Client: This site mixes exposed greasy side chains with acidic groups and open backbone. How does a binder cover the first without stranding the others away from water? The target is a DUF3168 domain-containing protein from Streptomyces, and the binder is an 82-residue minibinder.

Target: MPDPVSKSPLLPLQKALYERLRASLSVPVYDFVPEPVRGNYVVLGEAVERPDNVHGAYGSDIQHTFHVVVDRAGFSAALAIVDEISQALDHQPESLAPEGHSIVSVRRELTQTFRDQDPRYRHALVRYRIVTAQNGGAAG

Starting binder: MKFKNYSEYQRAVRRFRELVEGGSTDYEEQSRLGEEIIRLSDELIEEARRRGMSLFTYLFQMSREQIERELPVVEEKIRQAQ

Here is the predicted structure of the unmutated complex.
């Protein structure tokens, strides 16, 4: 019987992702929408959480999106940053330590590039699938 | 080139997040900030669209929608406290 109240991992996961990427990437990372100025950067995007309760524990299956923005023509700079994100996160659950939760898995699910209507920008969207387990559940 | 009112928007978003993420029970201020963020977001969305900045049009819209989802929760807490 689970003893603690089920808690969403979204906020502690966002904090863990922000700190990991801020420490790892060669460009600024924002967890809010920055003022549109010149430069290359990453913005933490949307998260979708689905409950994934297993082995008597509360857990979640989360898709988290990151937006890579570069201010030059062509996609090579954006894709280089996508690679930096992969080096920081892909298949590295130990790289994240969200408060109150354990990371079961982290894997890249999708990379997509976009041309903006404003020709000064290129955009890549990267999505990760992250499976979590709440600490202090019956599995423990 | 700067966006009109972006500094006010950023300050409101930062303050709203500090209160919500810090577990504040000042739900009246959270509601005021959320409404302010929505108003400022509408201005920023219009400006981004006018400049042809599709990515930022999208990003500001997503930020606005998140506040829209959070505000009813805050407003229910205000009603429960009455």
């Amino acid at each position: 019987m689970p003893d603690p109240v089920s808690k969403s991992p979204l906020l502690p996961l966002q904090k863990a992702l922000y700190e990991r990427l801020r420490a790892s990437l060669s460009v600024p990372v924002y967890d809010f929408v920055p003022e549109p100025v010149r430069g290359n950067y990453v913005v933490l995007g949307e998260a979708v959480e689905r409950p994934d309760n297993v082995h008597g524990a509360y857990g979640s299956d989360i898709q988290h999106t990151f937006h890579v923005v570069v201010d030059r023509a062509g996609f090579s700079a954006a894709l280089a940053i996508v690679d930096e994100i992969s080096q920081a996160l892909d298949h590295q659950p130990e790289s994240l330590a969200p408060e109150g939760h354990s990371i079961v898995s982290v894997r890249r699910e999708l990379t997509q590039t976009f041309r903006d209507q404003d020709p000064r920008y290129r955009h890549a969207l990267v999505r990760y699938r992250i499976v979590t387990a709440q600490n202090g559940g019956a599995a423990g | 080139m700067k966006f009109k009112n972006y500094s006010e928007y950023q300050r409101a978003v930062r303050r709203f997040r500090e209160l919500v993420e810090g577990g504040s029970t000042d739900y009246e201020e959270q509601s005021r900030l959320g409404e302010e963020i929505i108003r400022l977001s509408d201005e920023l969305i219009e400006e981004a669209r006018r400049r042809g900045m599709s990515l930022f049009t999208y990003l500001f819209q997503m930020s606005r929608e998140q506040i829209e989802r959070e505000l009813p929760v805050v407003e229910e807490k205000i009603r429960q406290a009455q």

Consultant: It has to match each patch in both shape and polarity. All the structures and binding outcomes we discuss come from computation, with none measured. Each candidate makes swaps in the template, meaning the best binder so far.

Client: Take Glu21Trp, in helix 1. The glutamate rests against target Leu11.

Consultant: It ranks higher and becomes the template. Trp21 lies against target Leu10, Leu11 and Gln14, and binder Arg14 gains a salt bridge to target Asp31. A broad ring probably covers this target helix better than a carboxylate does.

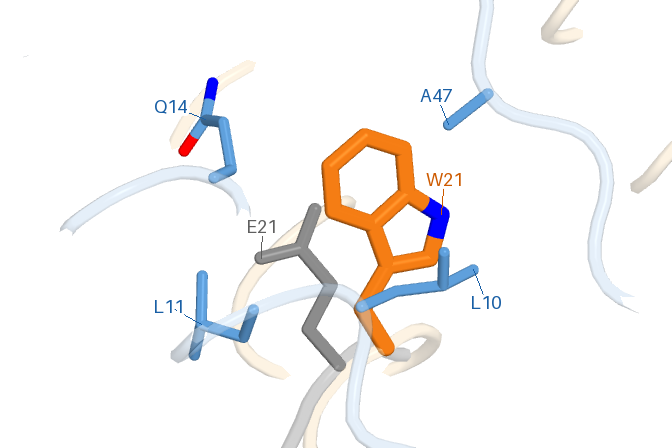
Glu21Trp near target Leu10, Leu11 and Gln14, with the old side chain overlaid in gray, the new one orange and target residues blue. These views use one predicted model apiece and draw its polar contacts as dashes; the text counts only contacts that most of the models share.

Client: What about Ser7Asp + Arg39Glu + Thr57Glu, in helices 1, 2 and 3 respectively? None of the old residues touches the target steadily.

Consultant: It is far inferior by the score, with no reliable placement. Lost direct contacts cannot explain that. The added negative charge may repel this acidic site or unsettle the binder's fold.

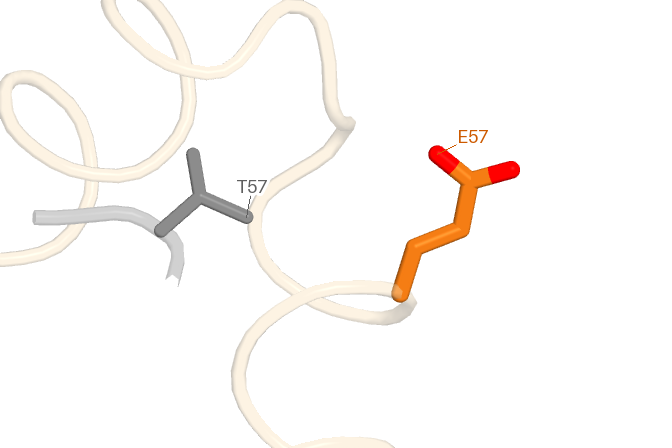
Thr57Glu laid onto the template's pose, with no target residue near enough to draw.

Client: And Ser54Asn + Phe56Trp + Arg69Ala, in helix 3? Ser54 hydrogen-bonds to target Asp116 and touches Gln117, Phe56 covers target Val33, Pro34 and Pro36, and Arg69 pairs with target Glu46.

Consultant: This is expected to hurt badly, and the binder's position becomes uncertain. Alanine cannot keep the salt bridge, and tryptophan may crowd the target loop, but the blame cannot be divided.

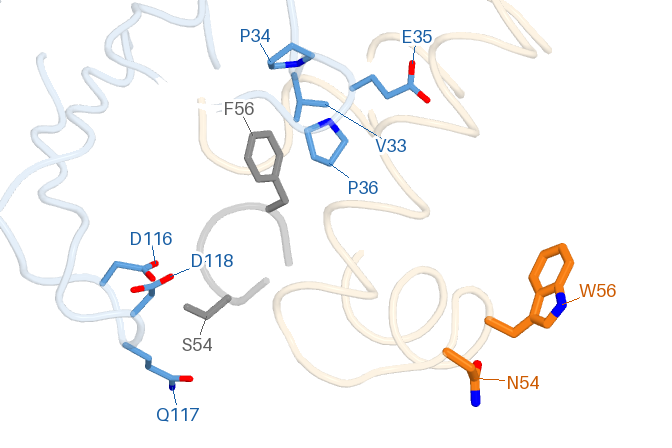
Phe56Trp and Ser54Asn laid onto the template's pose, near target Val33, Pro36, Asp116 and Gln117.

Client: Consider Phe3His + Arg14Gln + Phe56Asn. Phe3, in a loop, touches target Pro36 and bonds through its backbone to Glu35. Arg14 meets target Asp31 and Phe32, and Phe56 covers the same target loop.

Consultant: The candidate ranks far lower, and no dependable pose emerges. Losing two hydrophobic rings and a salt bridge together plausibly costs too much grip on that loop.

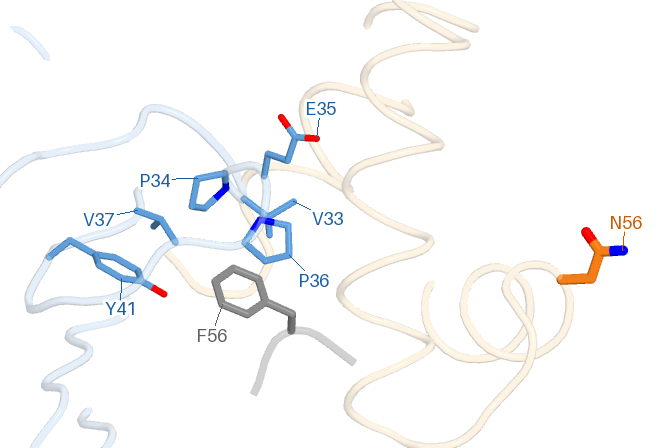
Phe56Asn laid onto the template's pose, near target Val33, Pro34 and Pro36.

Client: How does Tyr6Ser fare? This helix 1 tyrosine hydrogen-bonds to the backbone of target Val33 and Glu35, and leans on Pro34 and Glu35.

Consultant: The modelled interaction gets weaker. Ser6 hydrogen-bonds to target Glu35, but the pose shifts and binder Phe3 loses its backbone bond. Serine seems too short to replace the ring's reach.

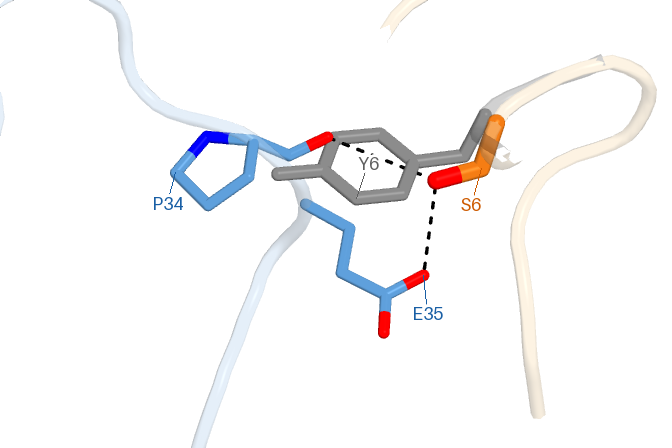
Tyr6Ser beside target Pro34 and Glu35, with the old binder overlaid on the new pose.

Client: And Tyr6Ala, replacing the same loop-binding tyrosine?

Consultant: It also ranks lower. Ala6 merely touches target Glu35, and in the shifted pose binder Tyr9 and Gln10 leave target Phe32. In this template, tyrosine apparently helps seat helix 1.

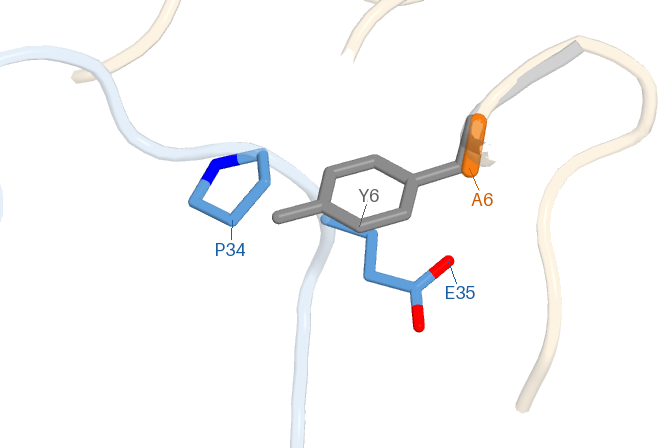
Tyr6Ala beside target Pro34 and Glu35, with the old binder overlaid on the new pose.

Client: What about Tyr6Ser + Met62Lys + Glu70Phe? Tyr6 holds that loop, while Met62 and Glu70, in helix 3, have no steady target contact.

Consultant: It is superior by the score, and all three swaps enter the template. The pose shifts, with Phe70 against target Leu10, Leu11, Gln14 and Phe32, and Lys62 salt-bridged to target Glu46. Ser6 bonds to target Glu35, while binder Gln10 takes over the bond to target Val33's backbone. Since Tyr6Ser alone hurts, the gain probably involves the new hydrophobic cover, the charge pair or both.

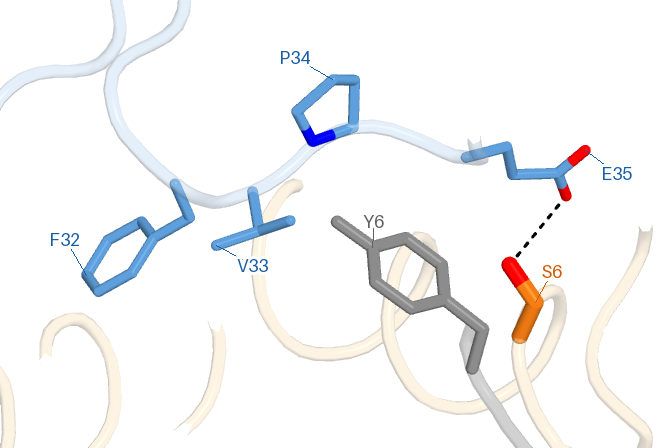
Tyr6Ser near target Phe32, Val33, Pro34 and Glu35.

Client: Take Ser54Gln + Leu59Met + Phe70Leu, all in helix 3. Ser54 bonds to target Asp116, Leu59 touches target Val33 and His67, and Phe70 spans the patch you just described.

Consultant: This is expected to be a much weaker binder. Gln54 touches target Gln117 without the Asp116 bond, Met59 adds target Val69, and Leu70 keeps only target Leu10 and Leu11. The lost bond and reduced cover are both suspects, though neither is isolated.

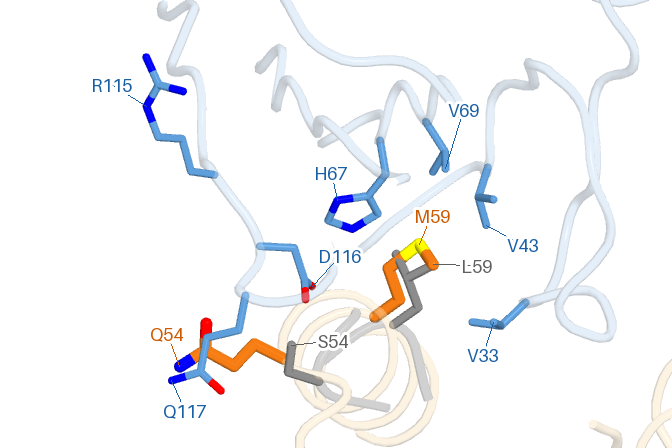
Leu59Met and Ser54Gln near target Val33, His67, Val69, Asp116 and Gln117.

Client: And Lys77Leu? That helix 3 lysine has no lasting partner on the target.

Consultant: The modelled interaction gets stronger, so Leu77 joins the template. It only grazes target Lys7, while binder Trp21 gains a hydrogen bond to target Gln14. Its own contacts explain little, though removing a positive charge near target Lys7 may ease repulsion.

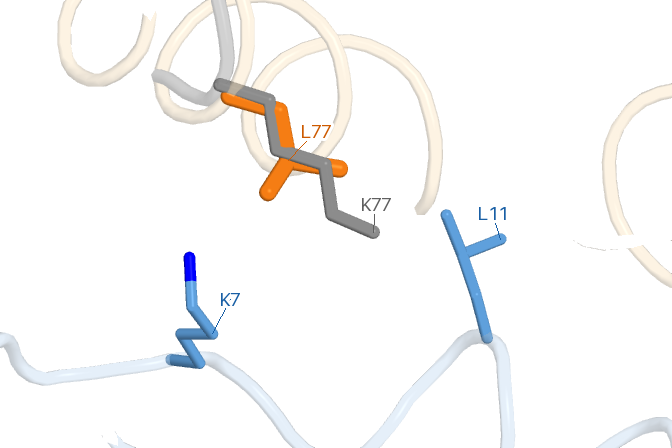
Lys77Leu near target Lys7 and Leu11.

Client: What does Gln66Leu do? This helix 3 glutamine bonds to the backbone of target Asp31 and touches Phe32 and Gly45.

Consultant: It is expected to hurt. Leu66 fits against target Phe32, Gly45 and Glu46, but its side chain cannot hydrogen-bond, which probably leaves the target backbone short of a partner.

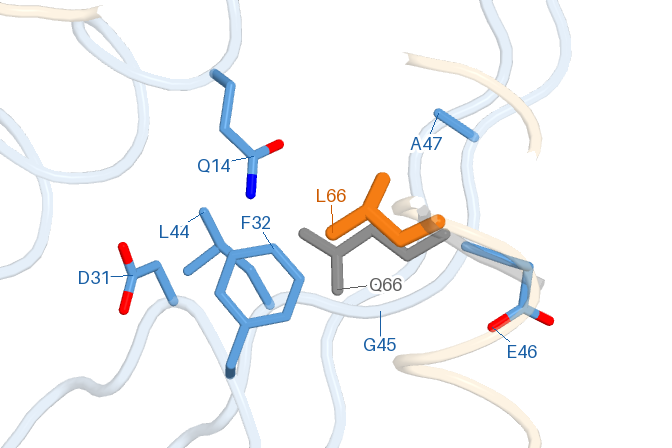
Gln66Leu near target Asp31, Phe32, Gly45 and Glu46.

Client: Consider Gln10His + Phe56Lys + Leu77Phe. Gln10 bonds to target Val33's backbone and touches Glu35, Phe56 covers target Val33 and Pro36, and Leu77 brushes target Lys7.

Consultant: It ranks far lower and cannot be placed with confidence. Pressing a charged lysine onto a hydrophobic patch is a plausible cause, but the other swaps may contribute.

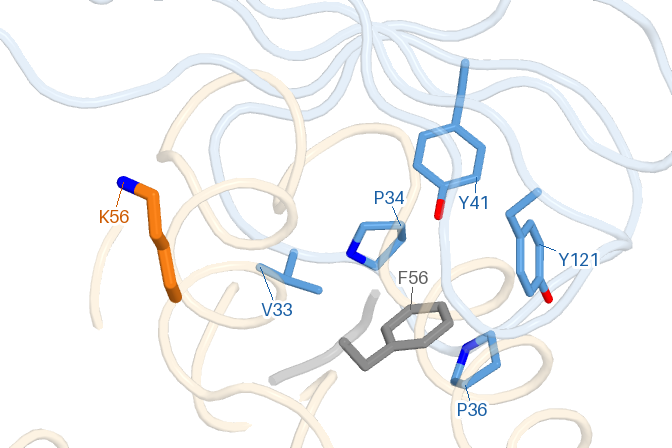
Phe56Lys laid onto the template's pose, near target Val33, Pro36 and Tyr41.

Client: How about Phe56Tyr alone, at that contact with target Val33 and Pro36?

Consultant: It ranks about level, and the template keeps Phe56. Tyrosine makes the same contacts, suggesting that the ring does the work and the hydroxyl is tolerated.

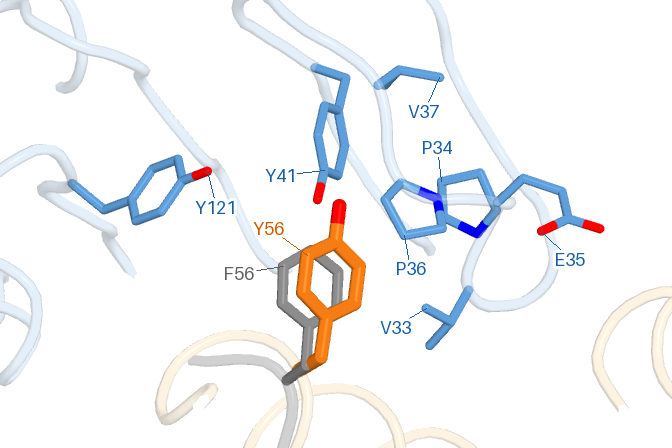
Phe56Tyr near target Val33, Pro36, Tyr41 and Tyr121.

Client: And Arg17His? This helix 1 arginine forms a salt bridge with target Asp31.

Consultant: The modelled interaction gets much weaker. His17 touches and hydrogen-bonds to target Gln14 and Asp31, but the salt bridge goes, as does binder Gln10's bond to the target backbone. A shorter, mostly neutral side chain apparently cannot replace the charge pair.

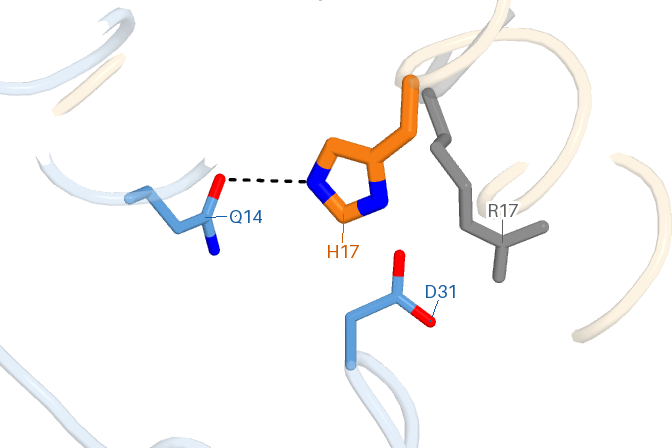
Arg17His near target Gln14 and Asp31.

Client: What about Gln66Ser, where glutamine reaches target Asp31's backbone, Phe32 and Gly45?

Consultant: That is inferior by the score. Ser66 hardly reaches target Gln14, Gly45 and Glu46, and binder Ile67 and Phe70 lose target Phe32. Taken with the leucine result, this suggests the position needs both length and polarity.

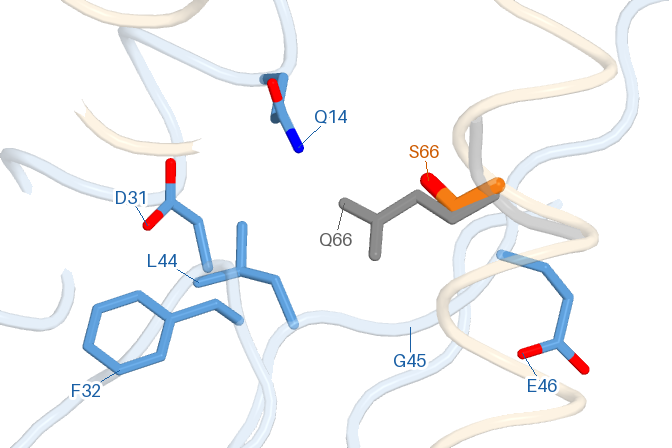
Gln66Ser near target Gln14, Asp31, Phe32 and Gly45.

Client: Take Trp21Leu. In the present template, Trp21 hydrogen-bonds to target Gln14, has a backbone bond with target Lys15, and lies against target Lys15, Tyr18 and Asp31.

Consultant: A weaker binder is expected. Leu21 keeps the backbone bond and touches target Lys15 and Tyr18, but loses Gln14 and Asp31. It probably supplies part of the ring's cover, without its hydrogen-bond donor.

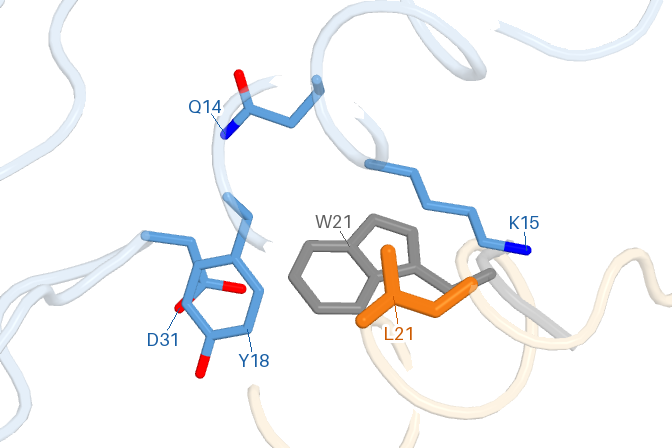
Trp21Leu near target Gln14, Lys15, Tyr18 and Asp31.

Client: And Trp21Glu, which puts the starting residue in place of those same ring contacts?

Consultant: It ranks far lower. Glu21 touches only target Lys15, and binder Gln66 loses its bond to target Asp31. Lost cover and an acid close to that aspartate are likely costs.

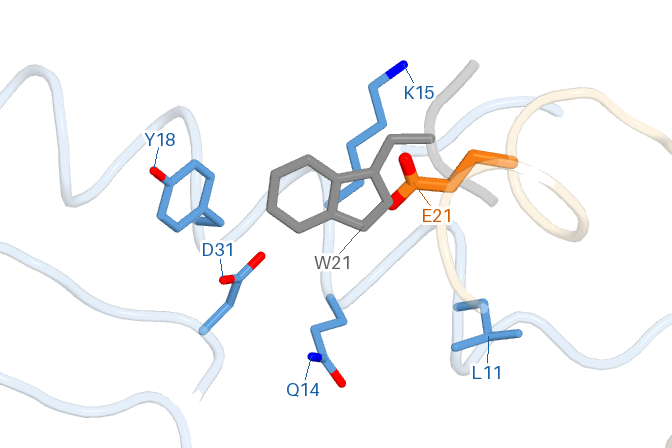
Trp21Glu near target Gln14, Lys15, Tyr18 and Asp31.

Client: How does Trp21Asp fare, at that spot beside target Gln14, Lys15, Tyr18 and Asp31?

Consultant: It is expected to hurt greatly. Asp21 retains only target Lys15, backbone bond included, and binder Gln66 again loses its hydrogen bond. Both acids fare worse than leucine, which suggests that charge matters as well as size.

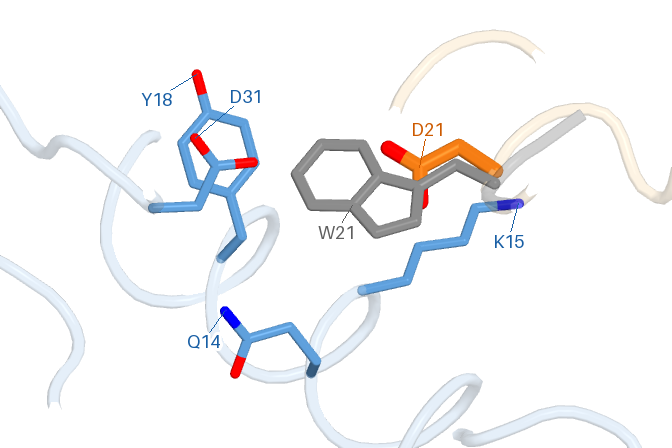
Trp21Asp near target Gln14, Lys15, Tyr18 and Asp31.

Client: Which design comes out best overall?

Consultant: The template carrying Tyr6Ser + Glu21Trp + Met62Lys + Glu70Phe + Lys77Leu. It ranks far higher than the start, and its predicted interface is confident.

Final binder: MKFKNSSEYQRAVRRFRELVWGGSTDYEEQSRLGEEIIRLSDELIEEARRRGMSLFTYLFQKSREQIERFLPVVEELIRQAQ

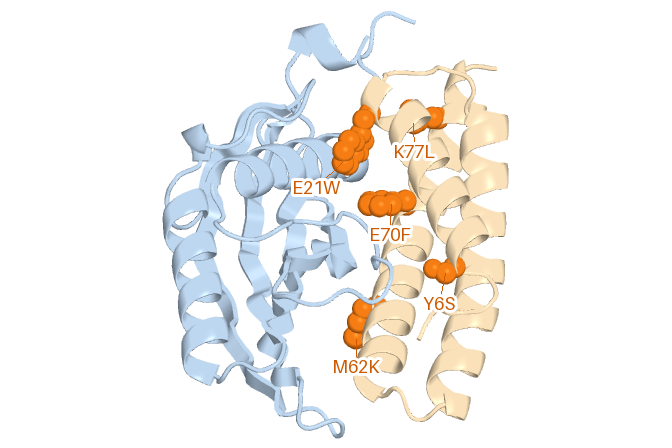
The whole final complex, with the target pale blue, the binder pale orange and the side chains that differ from the start as orange spheres.

Client: So what does this target want from a binder?

Consultant: The predictions favor aromatic cover: binder Trp21 against target Lys15 and Tyr18, Phe70 across target Leu10, Leu11 and Phe32, and phenylalanine or tyrosine at binder position 56 over target Val33 and Pro36. The case for Phe70 rests on combined swaps, as does that for Ser54 at target Asp116 and Leu59 at target Val33 and His67.

They also favor long polar side chains around target Asp31, with binder Arg17 pairing with its charge and Gln66 bonding to its backbone. Binder Arg69 pairs with target Glu46, though its worth is not isolated, and leucine is preferred to lysine at binder position 77.

In the binder, they disfavor acids at position 21, histidine at 17, and leucine or serine at 66. Less certainly, they argue against piling on negative charge or putting asparagine or lysine at 56. A small residue at position 6 is expected to hurt alone, yet serine survives in combination, so judge each swap within its template.